# Editing a nanobody against a DUF3574 protein

The target was a DUF3574 domain-containing protein from Alphaproteobacteria.

Target sequence: MTTAGTSSSRPIRAWRGRFLTLLALLGGLATQPGLAWATDTALPTPPAQCMGLQAEPQLEITLMFGMRRPNDGRRINRHEWNAFMREVVTPRFPAGLTVLRGDGQWQNRTSGQIGREPSRIVWIVTPPAPDLQTRLETIRQTYRTRFAQQSVGLVVTASCAAF

Starting nanobody, numbered sequentially along the chain: QVQLVESGGGLVQVGGSLRLSCVVSGSVSSLGLIGWYRQAPGKRREMVADININGDAAYAGSVKGRFTISRDNAKKTSYLQMNNVKPEDTGVYYCRLLDKGSYWGQGTQVTVSS

Co-folded model of the target and the binder:
Amino acid sequence: MTTAGTSSSRPIRAWRGRFLTLLALLGGLATQPGLAWATDTALPTPPAQCMGLQAEPQLEITLMFGMRRPNDGRRINRHEWNAFMREVVTPRFPAGLTVLRGDGQWQNRTSGQIGREPSRIVWIVTPPAPDLQTRLETIRQTYRTRFAQQSVGLVVTASCAAF
Amino acid sequence: QVQLVESGGGLVQVGGSLRLSCVVSGSVSSLGLIGWYRQAPGKRREMVADININGDAAYAGSVKGRFTISRDNAKKTSYLQMNNVKPEDTGVYYCRLLDKGSYWGQGTQVTVSS
Repeated sequence: MTTAGTSSSRPIRAWRGRFLTLLALLGGLATQPGLAWATDTALPTPPAQCMGLQAEPQLEITLMFGMRRPNDGRRINRHEWNAFMREVVTPRFPAGLTVLRGDGQWQNRTSGQIGREPSRIVWIVTPPAPDLQTRLETIRQTYRTRFAQQSVGLVVTASCAAF
Repeated sequence: QVQLVESGGGLVQVGGSLRLSCVVSGSVSSLGLIGWYRQAPGKRREMVADININGDAAYAGSVKGRFTISRDNAKKTSYLQMNNVKPEDTGVYYCRLLDKGSYWGQGTQVTVSS
């Protein structure tokens, strides 16, 4: 038992355990203000110089979704994706968005092998809003739960946009 | 097998209140995003409100300030409190769970009489 549990294989979480020297996570654990999105104002401030471009300060949001389930490699099919868009994403961003198809590539940190999977990118340009962080987190949480994903990528950039 | 059962529908006068309940039974992994939808005669089904795992709610503009969604994860239940109801709130109200699977209830009728 002992050896099996302590082998280097499992612990991708290990930090909680020993060996942890690692235990207290070295105390570093509680010190992740940037990770927690602790305030409504964590999102970047759009640039103020947009007037010269006849544009408004807005946020450019990119959400990145993997299209394979990690357990068995089965693809998230078009009906499932369309339902997720219709029921979760579109109601939170009804003013507009663009969905792009992509081919994602990922290096496994342990094996060094390159994995590839279909992906979807949801691209949104929108004014800042107090509920924006909650809307984005709901989308990401729901996708992760529905399709057993470990993460949904998110990039937020301050921008000048005109429509 | 996951089942959702709505209750609490019925006849309510304009300006009145009604509370709908949705009980989730069966094996669910996390009791994920719970939503309430409605369908009025001759119209498409529309989202009314939803509530994520953390209890953060979102509302359609037509009901914001009048309806409140909540959830009780221990009882596997969601509630939709409908206050100051209007004739346009008439319809069949459906509960939905978006968890590992996507599940719908069979609906409960709400009729707002003037």

Nothing here was measured: every structure and every effect on binding is a prediction.

## CDR2 and its neighbouring loops

In the first step, the edits N52K and D99E rendered the binder far less potent in the prediction. The binder's N52, in CDR2, had rested on the target's T138 and hydrogen-bonded to it, while D99, in CDR3, only grazed T145 and R146. The variant could not be placed reliably. A long lysine may have been a poor fit for that close polar contact, but the two edits could not be separated.

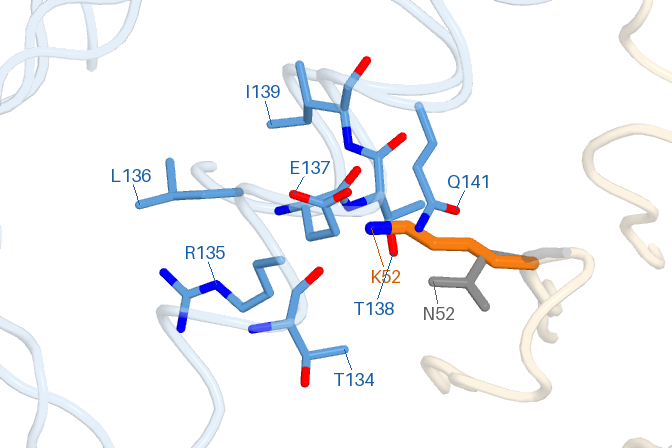
N52K laid onto the earlier pose near target T134, E137, T138 and Q141, with the old side chain gray, the new one orange and target residues blue. These views use one predicted model apiece and draw its polar contacts as dashes; the text goes by what most predictions agree on, which may be fewer bonds.

When D56N and D99A were introduced, the modelled complex was tighter. The binder's D56 had leaned on the target's T134. N56 instead hydrogen-bonded to E137, as N52 now did too, while A99 stayed at the fringe. An amide can donate a hydrogen bond to glutamate, whereas aspartate repels it, so this exchange plausibly helped. The pair became the best design so far.

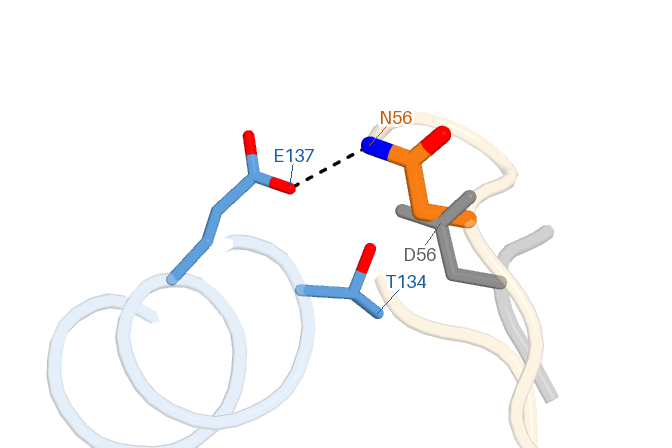
D56N beside target T134 and E137.

So, N52D, N54M and L98I versus the best design so far: the variant was predicted to bind far more weakly. No dependable pose emerged. The binder's N52 and N54 had both hydrogen-bonded to the target's E137, and L98 had only brushed the surface. Aspartate and methionine could not donate those bonds, a likely source of trouble.

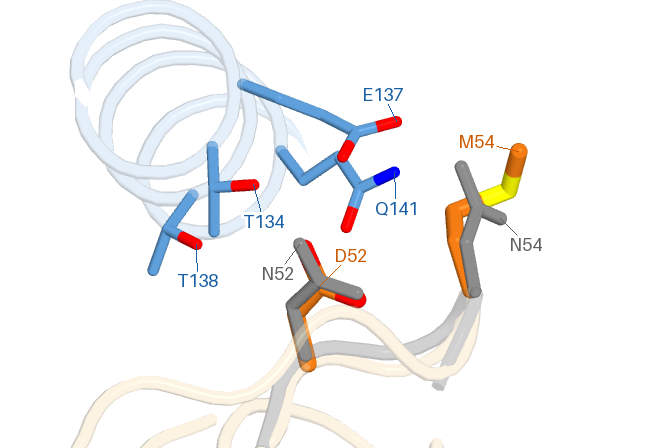
N52D and N54M laid onto the earlier pose, with target T134, E137, T138 and Q141.

Given S30R and N52Y, the model expected greatly diminished binding. The binder's S30, in CDR1, had scarcely reached the target's T145, but N52 had bonded to E137 and T138 and nestled against T138 and Q141. A tyrosine ring may have been too bulky there, although the variant's position was too uncertain to tell.

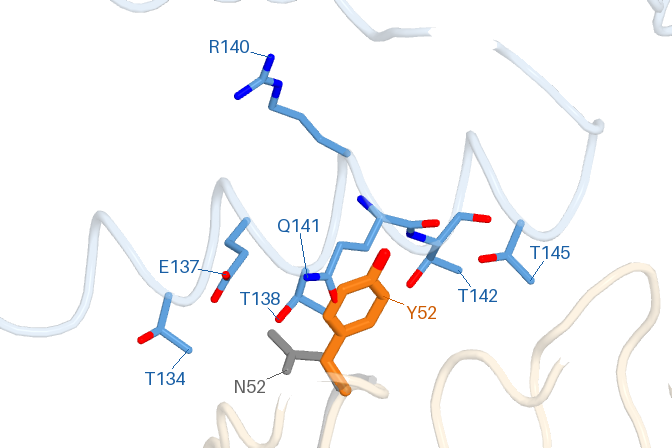
N52Y laid onto the earlier pose near target E137, T138 and Q141.

## CDR3 and the charged contacts

Following N56R, L98K and K100W, the binder was predicted to bind much more weakly. Its N56 had bonded to the target's E137, L98 had lain lightly against E87, V88 and T142, and the backbone of K100 had bonded to R146. Arginine and lysine might have seemed natural partners for the glutamates, yet the model found no convincing arrangement, and the old contacts did not single out a cause.

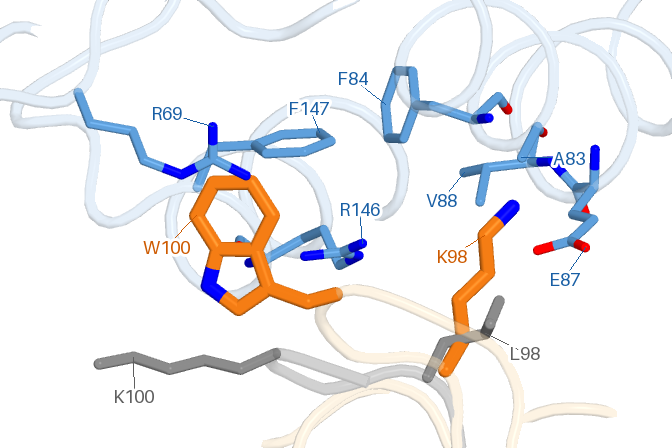
K100W and L98K laid onto the earlier pose near target E87, V88 and R146.

Predicted affinity after N56L, R96L and G101Y was sharply reduced. Leucines could supply neither the hydrogen bond from the binder's N56 to the target's E137 nor the salt bridge from R96 to E87. Tyrosine also added bulk where G101 had skimmed R146. Any of these could have left the pose unresolved, as it was.

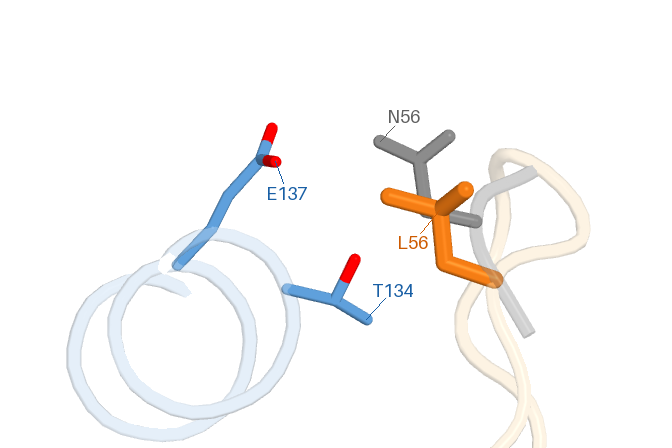
N56L with target T134 and E137.

The edits L33Y, D50E and A99L made the binder far less potent, according to the model. Its L33, in CDR1, had pressed against the target's T138, D50 had formed a salt bridge with R92, and A99 had lain near T145 and R146. No credible complex was found. Glutamate kept the charge, but all three side chains grew, so crowding was one possible explanation.

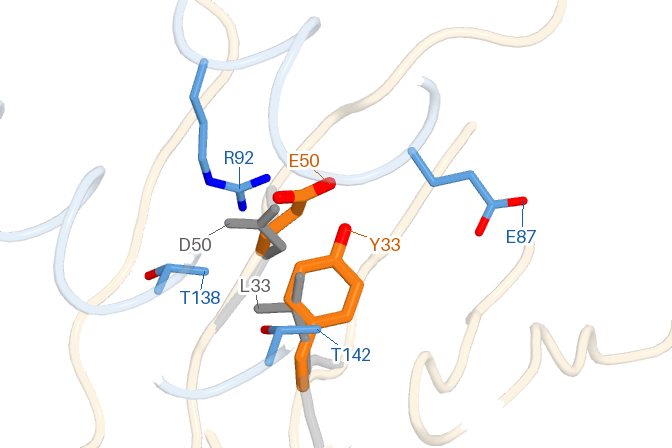
L33Y and D50E laid onto the earlier pose, with target E87, R92, T138 and T142.

## Around the target's T142, T145 and R146

With L31I, N54S and K100A in place, the predicted complex was about as tight as before. The binder's position 31 lost its faint contact with the target's T145, and position 100 lost its backbone bond to R146. Meanwhile S54 bonded to both E137 and Q141, and the binder's I53 settled against Q141. Serine evidently could serve as the donor, and gains may have balanced losses. The edits were not kept.

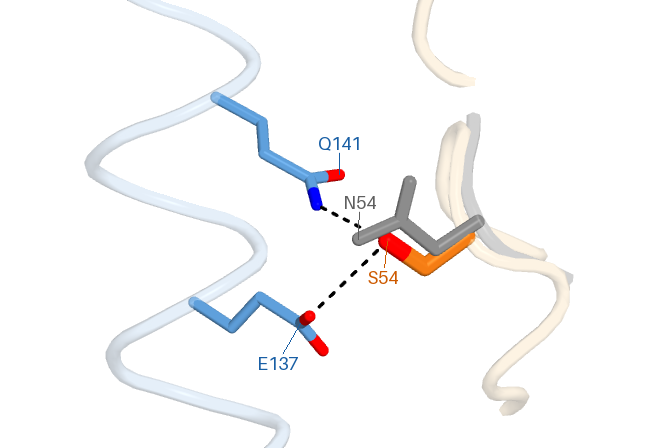
N54S beside target E137 and Q141.

Set against the best design so far, the A57S, L98T and A99Y variant was expected to bind far more weakly. All three binder residues had made only glancing contacts: A57 with the target's T134, L98 with E87, V88 and T142, and A99 with T145 and R146. Such slight contacts did not explain why the model lost confidence in the pose.

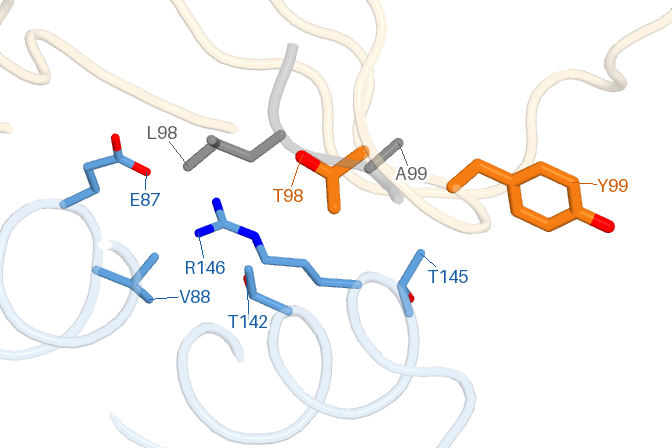
L98T and A99Y with target E87, V88, T142, T145 and R146.

For S30N, L33I and A99D, the model expected diminished binding. The binder's N30 had no lasting contact, I33 shifted from the target's T138 to Q141 and T142, and D99 lay against T142 and T145. The backbone of the binder's L98 gained a bond to R146, but its R96 also came close to that arginine. Repulsion between the two positive charges may have outweighed the new contacts.

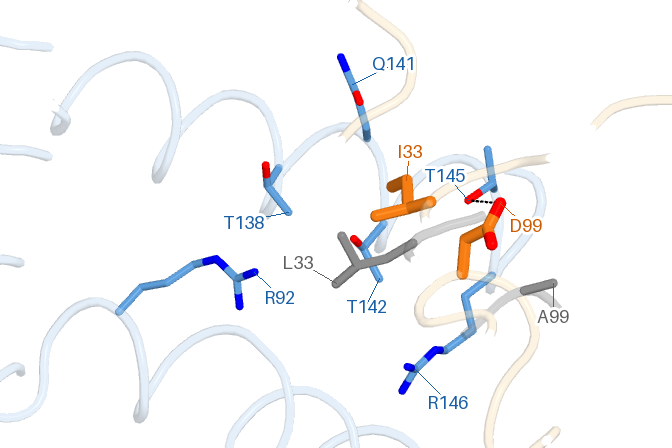
L33I and A99D with target T138, Q141, T142, T145 and R146.

After A58S and K100S, the binder was predicted to bind more strongly. Its S58 came just within reach of the target's R92 and T134, while S100 lost the backbone bond to R146 and merely brushed that residue and T145. These contacts hardly explained the gain. Removing a positive charge near R146 might have helped, though the earlier variant containing K100A had shown no net benefit. Both edits joined the best design so far.

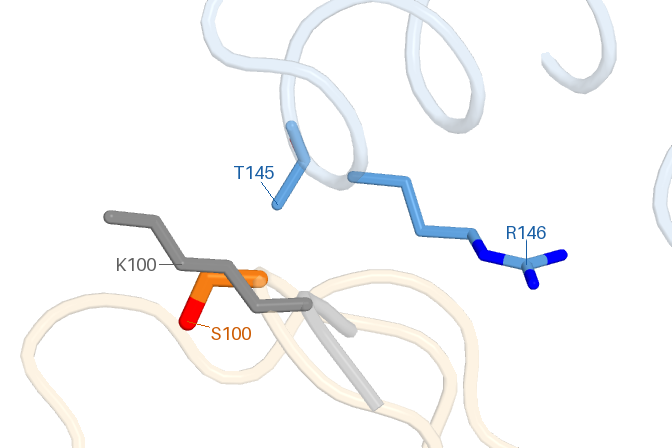
K100S beside target T145 and R146.

Computed affinity after L33F and S100T was greatly reduced. The binder's L33 had sat against the target's T138 and T142, while S100 had been peripheral. As with L33Y, an aromatic ring at position 33 came with an unreliable pose. This suggested limited room against the threonines, although neither ring was tried alone.

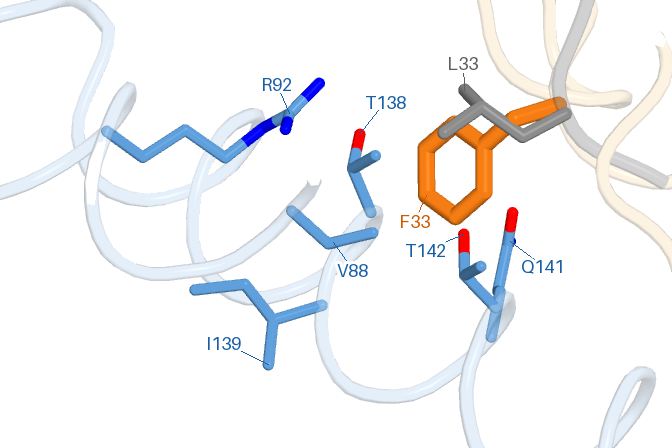
L33F laid onto the earlier pose near target V88, R92, T138 and T142.

## The surroundings of the target's E87 and E137

The edits I53P, R96K and L98I rendered the binder more potent in the model. Its P53 stayed lightly on the target's Q141, and K96 preserved the salt bridge to E87. I98 kept leucine's contact with T142 and added R146, while the binder's A99 gained a backbone-to-backbone hydrogen bond with R146. The branched isoleucine may have seated CDR3 better, and its presence here suggested that the earlier loss with N52D and N54M arose in CDR2. All three edits were carried forward.

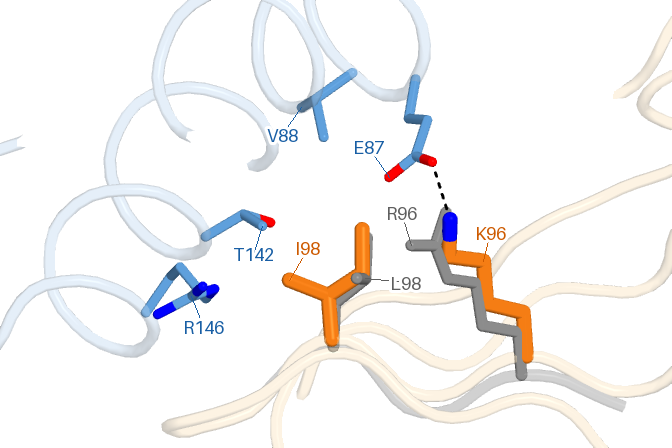
L98I and R96K with target E87, V88, T142 and R146.

When N52T and A57V were introduced, the modelled complex was far weaker. The binder's T52 still rested on the target's T138 but bonded to neither it nor E137, and V57 lost its light touch on T134. The binder's N54 and N56 also let go of E137, and L33 lost T138. Closer contact between K96 and E87 did not compensate. Since every variant replacing N52 had fared much worse, that asparagine probably organized the polar network.

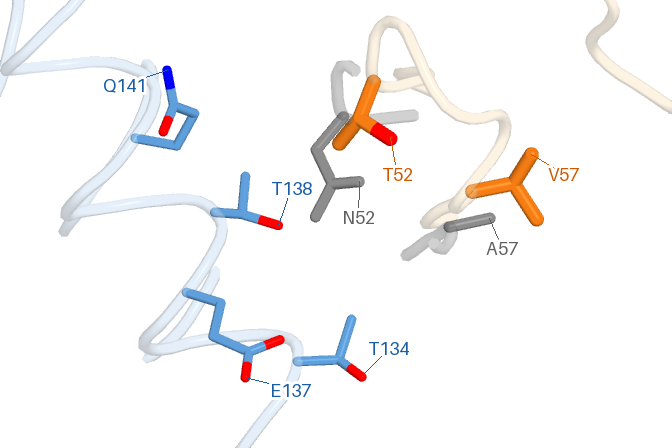
N52T and A57V with target T134, E137, T138 and Q141.

So, N56E and S102K versus the best design so far: they were predicted to bind about the same. The binder's E56 kept its contact with the target's T134, but it, N52 and N54 no longer bonded to E137. In CDR3, K102 replaced a marginal serine, forming a salt bridge with E87 and lying against R146. That gain may have offset the cost of an acid near E137. Neither edit was retained.

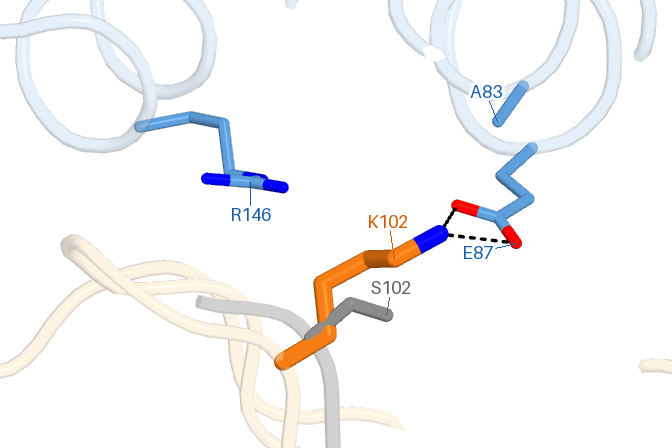
S102K with target A83, E87 and R146.

## The whole interface

The best design overall carried I53P, D56N, A58S, R96K, L98I, D99A and K100S. It was predicted to bind far better than the starting nanobody, with a confidently modelled interface.

Final sequence: QVQLVESGGGLVQVGGSLRLSCVVSGSVSSLGLIGWYRQAPGKRREMVADINPNGNASYAGSVKGRFTISRDNAKKTSYLQMNNVKPEDTGVYYCKLIASGSYWGQGTQVTVSS

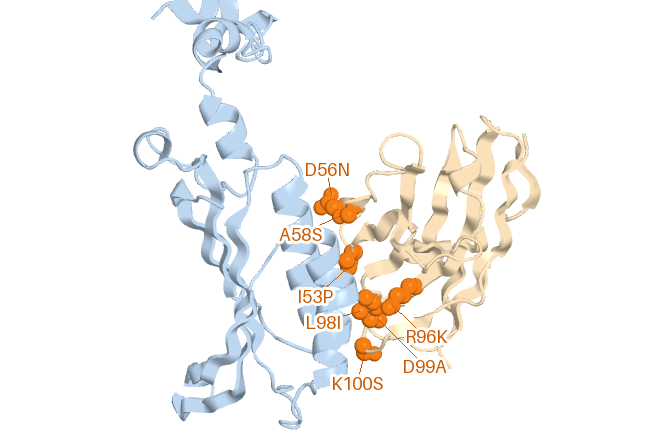
The final complex, with the target pale blue, the binder pale orange and side chains that differ from the start as orange spheres.

On this helical surface, the predictions favored compact hydrogen-bond donors facing the target's E137: asparagine at binder positions 52, 54 and 56, with serine apparently tolerated at 54. N52, which also engaged T138, looked the least replaceable. They favored opposite charges too, with the binder's D50 facing R92 and lysine or arginine at 96 facing E87.

Medium-sized aliphatic side chains suited the target's threonines, with the binder's L33 on T138 and T142 and its I98 on T142 and R146. Small residues suited positions 99 and 100, whose backbones both bonded to R146 in the final model.

The predictions argued against replacing N52, putting rings at 33, making 98 polar, enlarging 99, or removing the charge at 96. Acids near E137 also seemed to cost hydrogen bonds. Because edits always came in groups, these preferences remained inferences from combinations.